Student: The target is a translation initiation inhibitor from Sphingomonadaceae: MPEWQEAQQQIGFAQAVRHGNMLRLSGTASMGDGFVSVHAGDFEAQLRHVYGAIGRTLDHYGVGFEAIVRETMYVTDMDALAAAIPLRRSFYGDGTFPAATAVEVRRLLLPELLVEIEVDAALPG

The starting nanobody, numbered sequentially, is: DVQLQESGGGLVQAGGSLRLSCAASGSILSFFSIGWWRQAPGKEREFVARIWDGESISLADSVKGRFTISIDSAENTLALQMNRLKPEDTAVYYCFALDGRNYWGQGTQVTVSS

Predicted starting complex, target first:
Amino acid sequence: MPEWQEAQQQIGFAQAVRHGNMLRLSGTASMGDGFVSVHAGDFEAQLRHVYGAIGRTLDHYGVGFEAIVRETMYVTDMDALAAAIPLRRSFYGDGTFPAATAVEVRRLLLPELLVEIEVDAALPG
Amino acid sequence: DVQLQESGGGLVQAGGSLRLSCAASGSILSFFSIGWWRQAPGKEREFVARIWDGESISLADSVKGRFTISIDSAENTLALQMNRLKPEDTAVYYCFALDGRNYWGQGTQVTVSS
């Protein structure tokens, strides 16, 4: 089940859009039920939450992180991301890493959000 | 190194039920994800069910309403309750965990006869 269905309707975005054999996910941030921020002040907990949500979206399409071909990371503190690189790597397990970009931004949607990640995934066939 | 061991597979008639278990050498609640994949003869391995961070559940569309995934924290095991089994569910079922690396169990055969 795609998450945040009410927010998608109210704000006007799709959690994921399939175009041909490519799946495009909206940027995912550390948002819980009711589309409220969770894990304020804790970069690694937000990162884990974000990859969990991405993982659940991919599960809905029957693929795992190995299907991700492009990843863009938006952070408010690049030093925090640098320190968390081993954790970020761990979510991909033994698989192939995607083409990746990381940028530091002034702010994300909510002031408590520290990281947002958008990915593209290749679907079989 | 995490070790995963499946049990509970076997032969069952269509419409029947089986319960698979996966025992882990580490705390199951600490895995980023743990779940079940299956591989039928001549087919690629496919996702069945997964628990993320010990809380959030994902299920493949083909098993929703029939399979239930759960953690027994007292026994430190992952379970897959499979109801209303169909011949198409015949496969080797693998326990899978993601925690810094990919960990796979040896697999347990499930055979559903018509």

Tutor: All structures and effects on binding here are a model's predictions, not measurements.

Student: What is your verdict on nanobody tyrosine in place of tryptophan 52, with leucine 98 to methionine: help, hindrance or neither?

Tutor: A large predicted hindrance. Trp52 in CDR2 lies against target Gly55, Arg56, Asp59 and Phe65 and hydrogen-bonds to Asp59, while Leu98 in CDR3 touches Phe65. The variant has no reliable placement, and either mutation could be responsible.

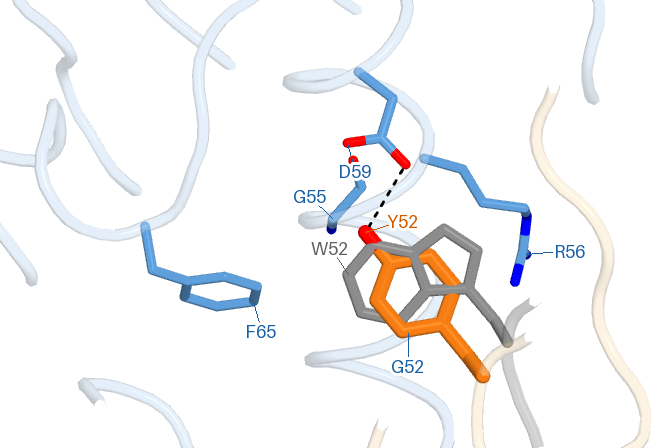
Tryptophan 52 to tyrosine near target Arg56, Asp59 and Phe65, with the old side chain gray, the new orange and target residues blue. These views use one predicted model apiece and draw its polar contacts as dashes; the description keeps to bonds found in a majority of the models.

Student: How would serine 58 to isoleucine, with glycine 100 to serine, change the interaction?

Tutor: It would weaken it greatly, by prediction, leaving the binding mode uncertain. Isoleucine cannot keep the hydrogen bond from CDR2's Ser58 to target Asp59. Gly100 in CDR3 only grazes target Ser90 and Gly93, and their separate effects are unknown.

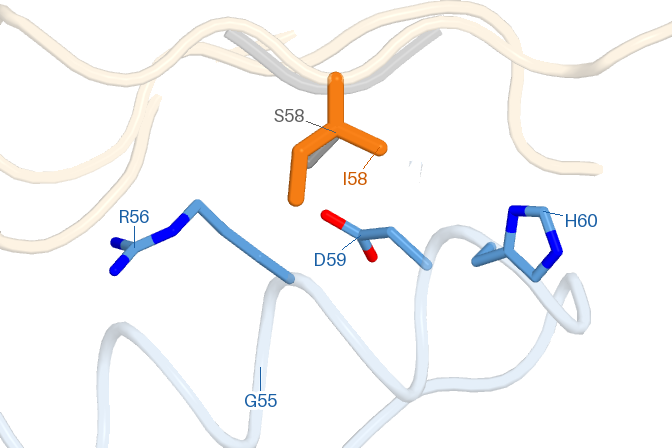
Serine 58 to isoleucine, overlaid on the earlier pose, near target Arg56, Asp59 and His60.

Student: Does arginine 101 to asparagine strengthen, weaken or preserve binding?

Tutor: It weakens it sharply, by this estimate. CDR3 gives up a salt bridge to Asp94 in a target loop, and no dependable pose emerges. This template seems to need that charge pair.

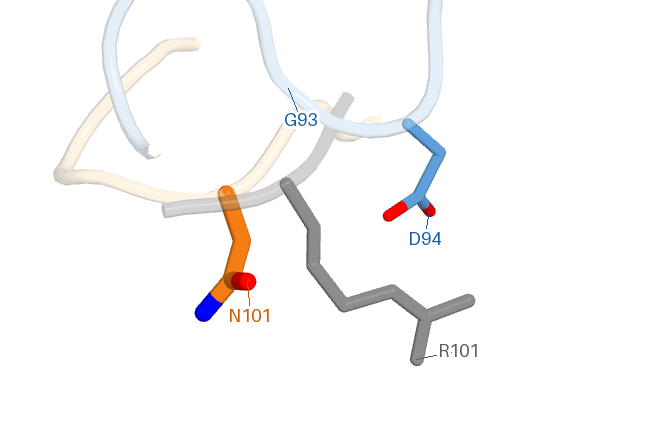
Arginine 101 to asparagine near target Gly93 and Asp94.

Student: Estimate whether aspartate 53 to tryptophan, alongside arginine 101 to asparagine, improves, impairs or maintains binding.

Tutor: It likely impairs it badly, with no settled pose. Asp53 in CDR2 pairs with target Arg48, so two salt bridges go. The asparagine is already costly alone, which obscures tryptophan's effect.

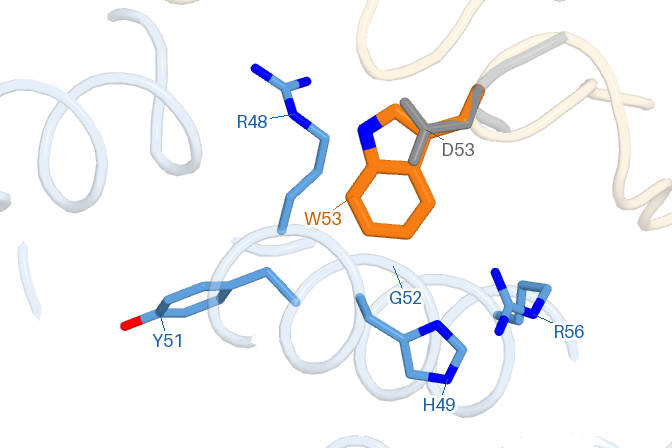
Aspartate 53 to tryptophan, overlaid on the earlier pose, near target Arg48, Tyr51 and Arg56.

Student: True or false: leucine 98 to methionine alone binds less tightly than the template.

Tutor: True, much less tightly in the prediction, and its position is unresolved. Branched leucine may fit target Phe65 better than flexible methionine does. This mutation could account for the first step's loss by itself.

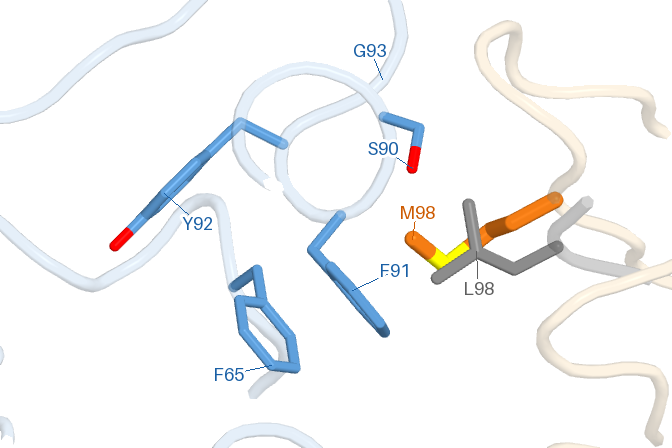
Leucine 98 to methionine near target Phe65 and Phe91.

Student: Is aspartate 53 to glutamate, with asparagine 102 to histidine, a help or a hindrance?

Tutor: A predicted help, and both enter the template. Glu53 loses the salt bridge to target Arg48. CDR3's Asn102 had a backbone hydrogen bond with target Asp94; His102 instead bonds to the Phe91 backbone and rests against Tyr92 and Gly93.

Elsewhere, nanobody Trp37, Phe47 and Trp52 gain contact with target Gly64, Gly62 and Gly52, respectively, while nanobody Phe32 leaves Phe65 and Ser56 eases away from Arg56. The binder seems to reseat, though neither mutation can take sole credit.

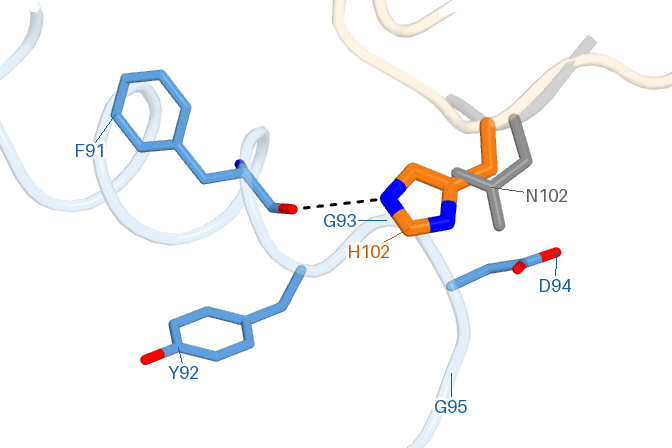
Asparagine 102 to histidine near target Phe91, Tyr92, Gly93 and Asp94.

Student: What would arginine 50 to histidine, with serine 58 to valine, do?

Tutor: It would strengthen predicted binding, so both stay. At CDR2 position 50, a salt bridge to target Asp59 becomes a hydrogen bond and close contact. Val58 gives up serine's hydrogen bond but touches both Arg56 and Asp59. Together they may fit this helix more snugly.

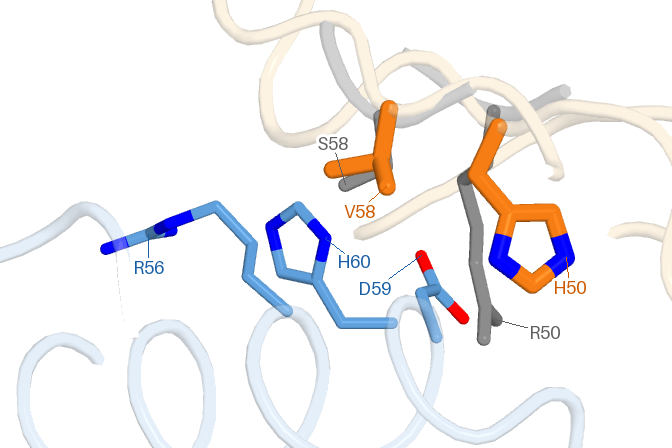
Serine 58 to valine and arginine 50 to histidine near target Arg56, Asp59 and His60.

Student: What is your best estimate for returning histidine 50 to arginine?

Tutor: Binding weakens greatly, by this estimate, with no trustworthy pose. Histidine's bond to target Asp59 is removed. Arginine is tolerated alongside Ser58, so perhaps its length suits the arrangement with Val58 poorly.

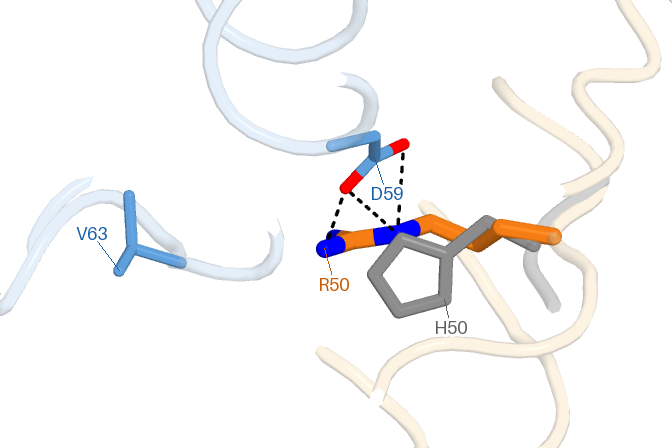
Histidine 50 to arginine near target Asp59 and Val63.

Student: Estimate the effect of glycine 100 to arginine with arginine 101 to isoleucine.

Tutor: They likely impair binding severely, and the model cannot place the variant reliably. Isoleucine cannot pair with target Asp94, and arginine adds bulk where glycine just brushes Ser90. Either could matter.

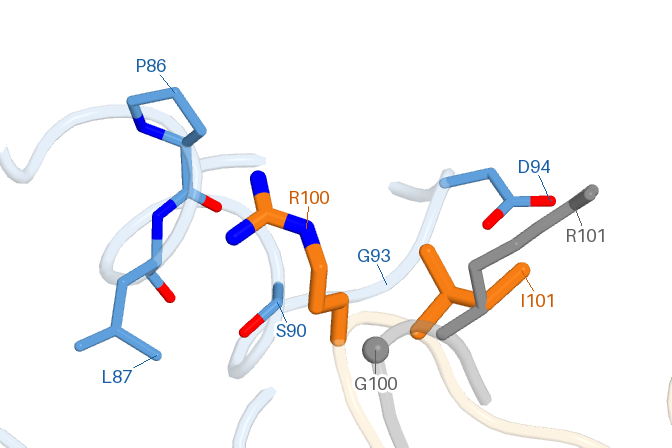
Arginine 101 to isoleucine and glycine 100 to arginine, overlaid on the earlier pose, near target Ser90 and Asp94.

Student: True or false: valine 58 to alanine loosens binding.

Tutor: True, and the predicted loss is large. Alanine still touches target Asp59 but no longer reaches Arg56. Valine's extra carbons probably help by covering that arginine's side chain.

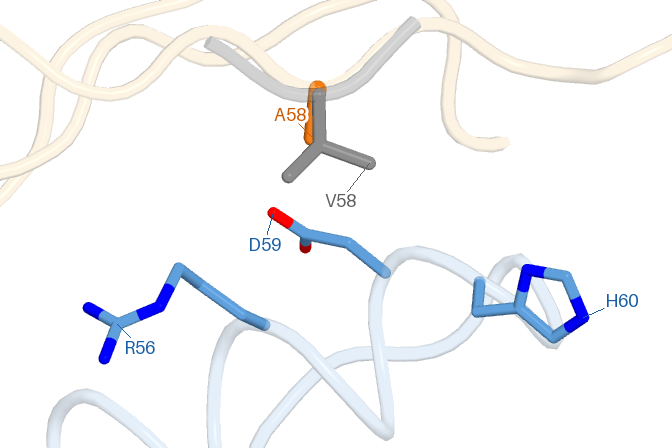
Valine 58 to alanine near target Arg56, Asp59 and His60.

Student: And your verdict on tryptophan 52 to arginine?

Tutor: A major predicted hindrance, without a credible pose. Target Gly52 and Gly55 lack side chains, leaving a shallow helix surface that suits a broad ring. Arginine probably covers it poorly and brings positive charge near target Arg56.

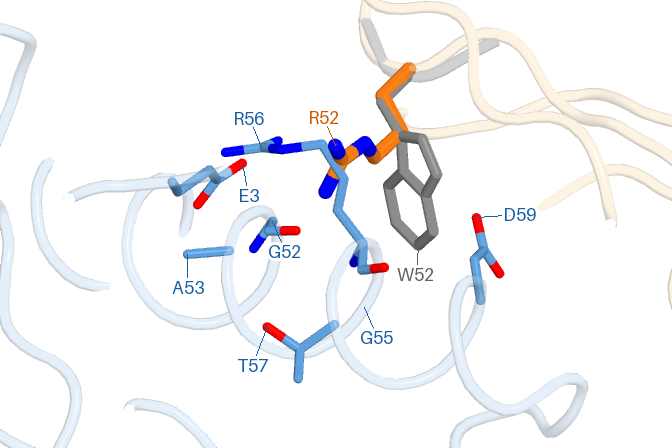
Tryptophan 52 to arginine, overlaid on the earlier pose, near target Gly52, Gly55, Arg56 and Asp59.

Student: How would arginine 101 to asparagine change the interaction in the current template?

Tutor: It would strengthen it, the model predicts, and it is carried forward. The salt bridge gives way to hydrogen bonds with target Asp94, including its backbone. The same mutation hurts the starting design, so the intervening changes, perhaps neighboring His102, may position the shorter side chain to reach.

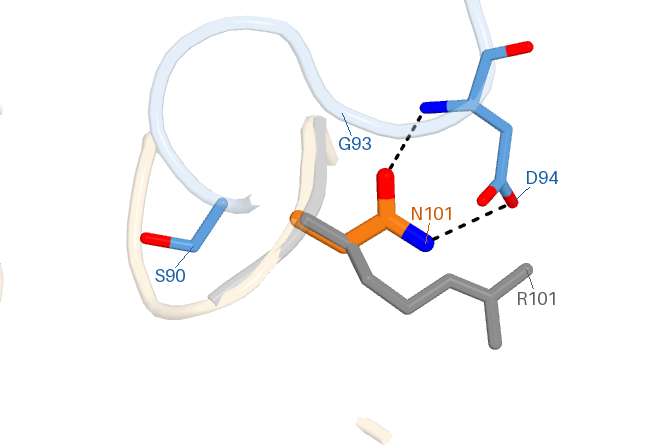
Arginine 101 to asparagine near target Ser90, Gly93 and Asp94.

Student: Does serine 56 to glycine, with asparagine 101 to leucine, strengthen, weaken or preserve binding?

Tutor: It weakens it considerably, by this estimate. Leu101 loses the hydrogen bonds to target Asp94 and merely skims Ser90. In CDR2, Gly56 loses a faint contact with target Arg56. The missing bonds are the likelier cause, though glycine may also loosen the loop.

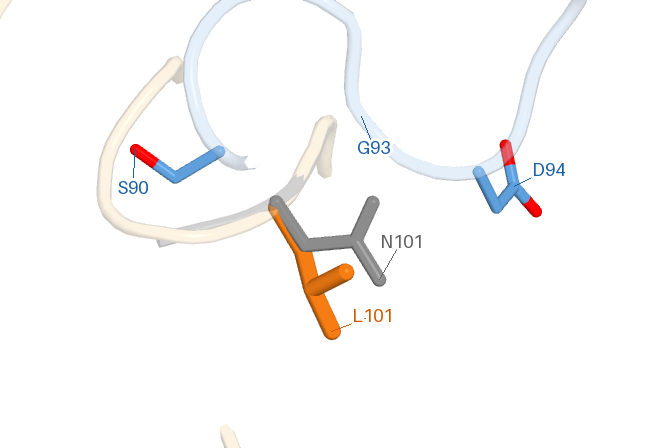
Asparagine 101 to leucine near target Ser90, Gly93 and Asp94.

Student: Estimate the effect of reverting valine 58 to serine and histidine 102 to asparagine.

Tutor: They likely impair binding heavily. Ser58 hydrogen-bonds to target Asp59 but drops valine's contacts with Arg56 and His60. Asn102 bonds to target Asp94 but abandons Phe91 and Tyr92. Nanobody Ser56 gains contact with Arg56, while Phe32 loses target Arg48 and Trp52 loses target Gly52. The new hydrogen bonds apparently cannot offset the poorer fit.

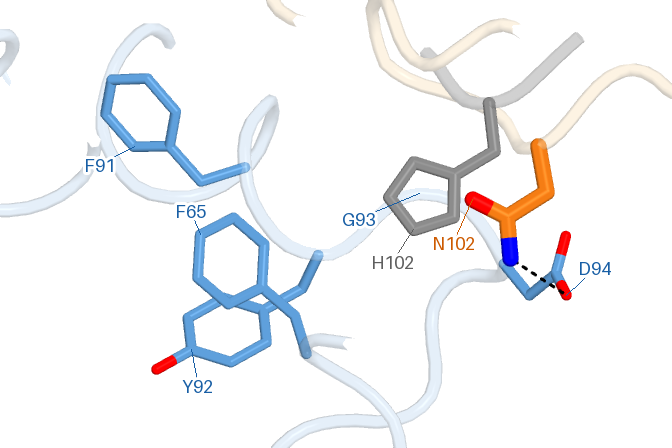
Histidine 102 to asparagine near target Phe91, Tyr92, Gly93 and Asp94.

Student: True or false: aspartate 99 to glutamate binds less tightly than the template.

Tutor: False; it is predicted to bind more tightly and joins the template. Neither side chain at this CDR3 position touches the target consistently. Nanobody Glu53 gains a salt bridge with target Arg48, while Val58 loses target His60. The effect looks indirect, and the contacts do not show how it arises.

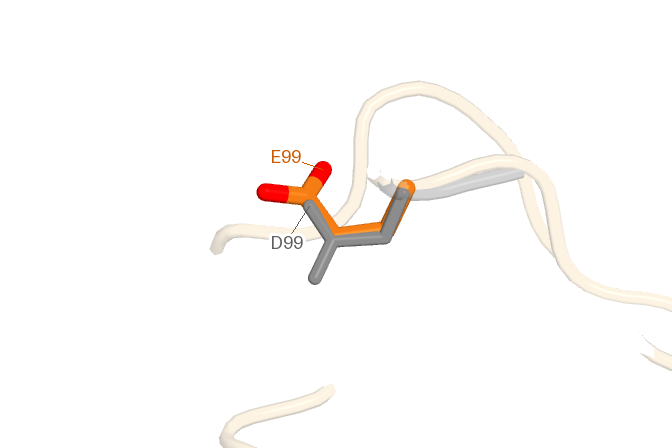
Aspartate 99 to glutamate, with no target residue close enough to draw.

Student: Would histidine 50 to proline, with tryptophan 52 to tyrosine, help or hinder?

Tutor: They are expected to hinder greatly, leaving no convincing pose. Both original residues hydrogen-bond to target Asp59. Proline cannot donate that bond and may distort the strand, while tyrosine offers a smaller ring. Their shares of the loss are unknown.

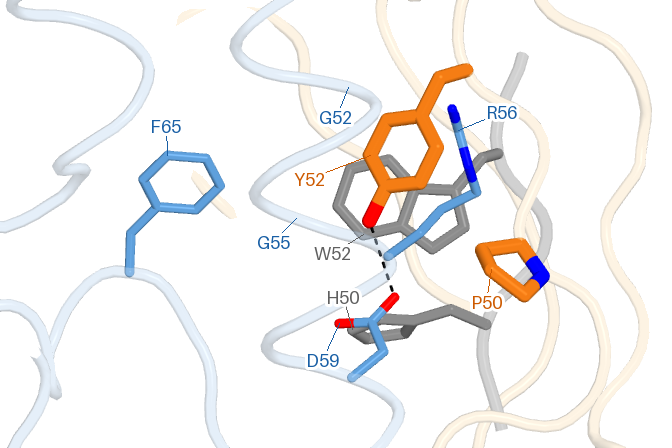
Tryptophan 52 to tyrosine and histidine 50 to proline near target Gly55, Arg56, Asp59 and Phe65.

Student: Which design comes out best?

Tutor: The template carrying His50, Glu53, Val58, Glu99, Asn101 and His102. Its predicted binding is far better than the start's, and its interface is modelled with confidence.

Its sequence is: DVQLQESGGGLVQAGGSLRLSCAASGSILSFFSIGWWRQAPGKEREFVAHIWEGESIVLADSVKGRFTISIDSAENTLALQMNRLKPEDTAVYYCFALEGNHYWGQGTQVTVSS

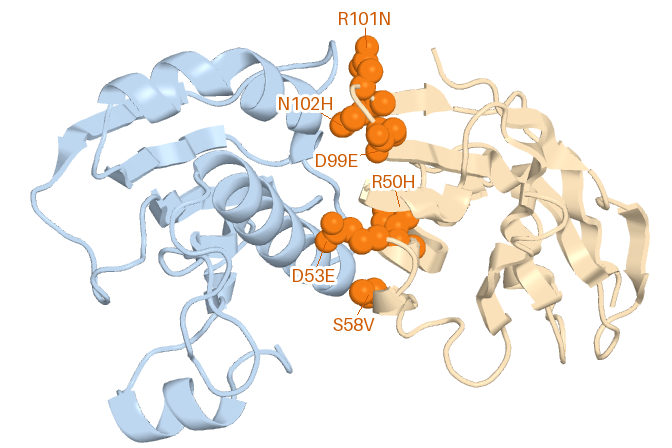
The final complex, with the target pale blue, the binder pale orange and side chains that differ from the start as orange spheres.

Student: What does this target want from a binder?

Tutor: Along the target helix from Arg48 to Asp59, the predictions favor nanobody Trp52 over the glycines, compact His50 bonding to Asp59, and Val58 against Arg56. Nanobody Phe32 in CDR1 covers target Arg48, Tyr51, Gly52 and Phe91, and Glu53 pairs with Arg48. Framework Trp37 and Phe47 meet target Val63 and Gly62.

In CDR3, they favor Leu98 against target Phe65 and Phe91, His102 at the Phe91 backbone, and a polar partner for Asp94 at 101, ideally asparagine once the other mutations are present. Glu99 appears to help indirectly.

They disfavor arginine at 52, arginine at 50 alongside Val58, alanine at 58 and methionine at 98. Hydrophobic residues at 101 also fare poorly, though only tried in pairs. Close fit and well-placed hydrogen bonds seem to matter more here than adding salt bridges.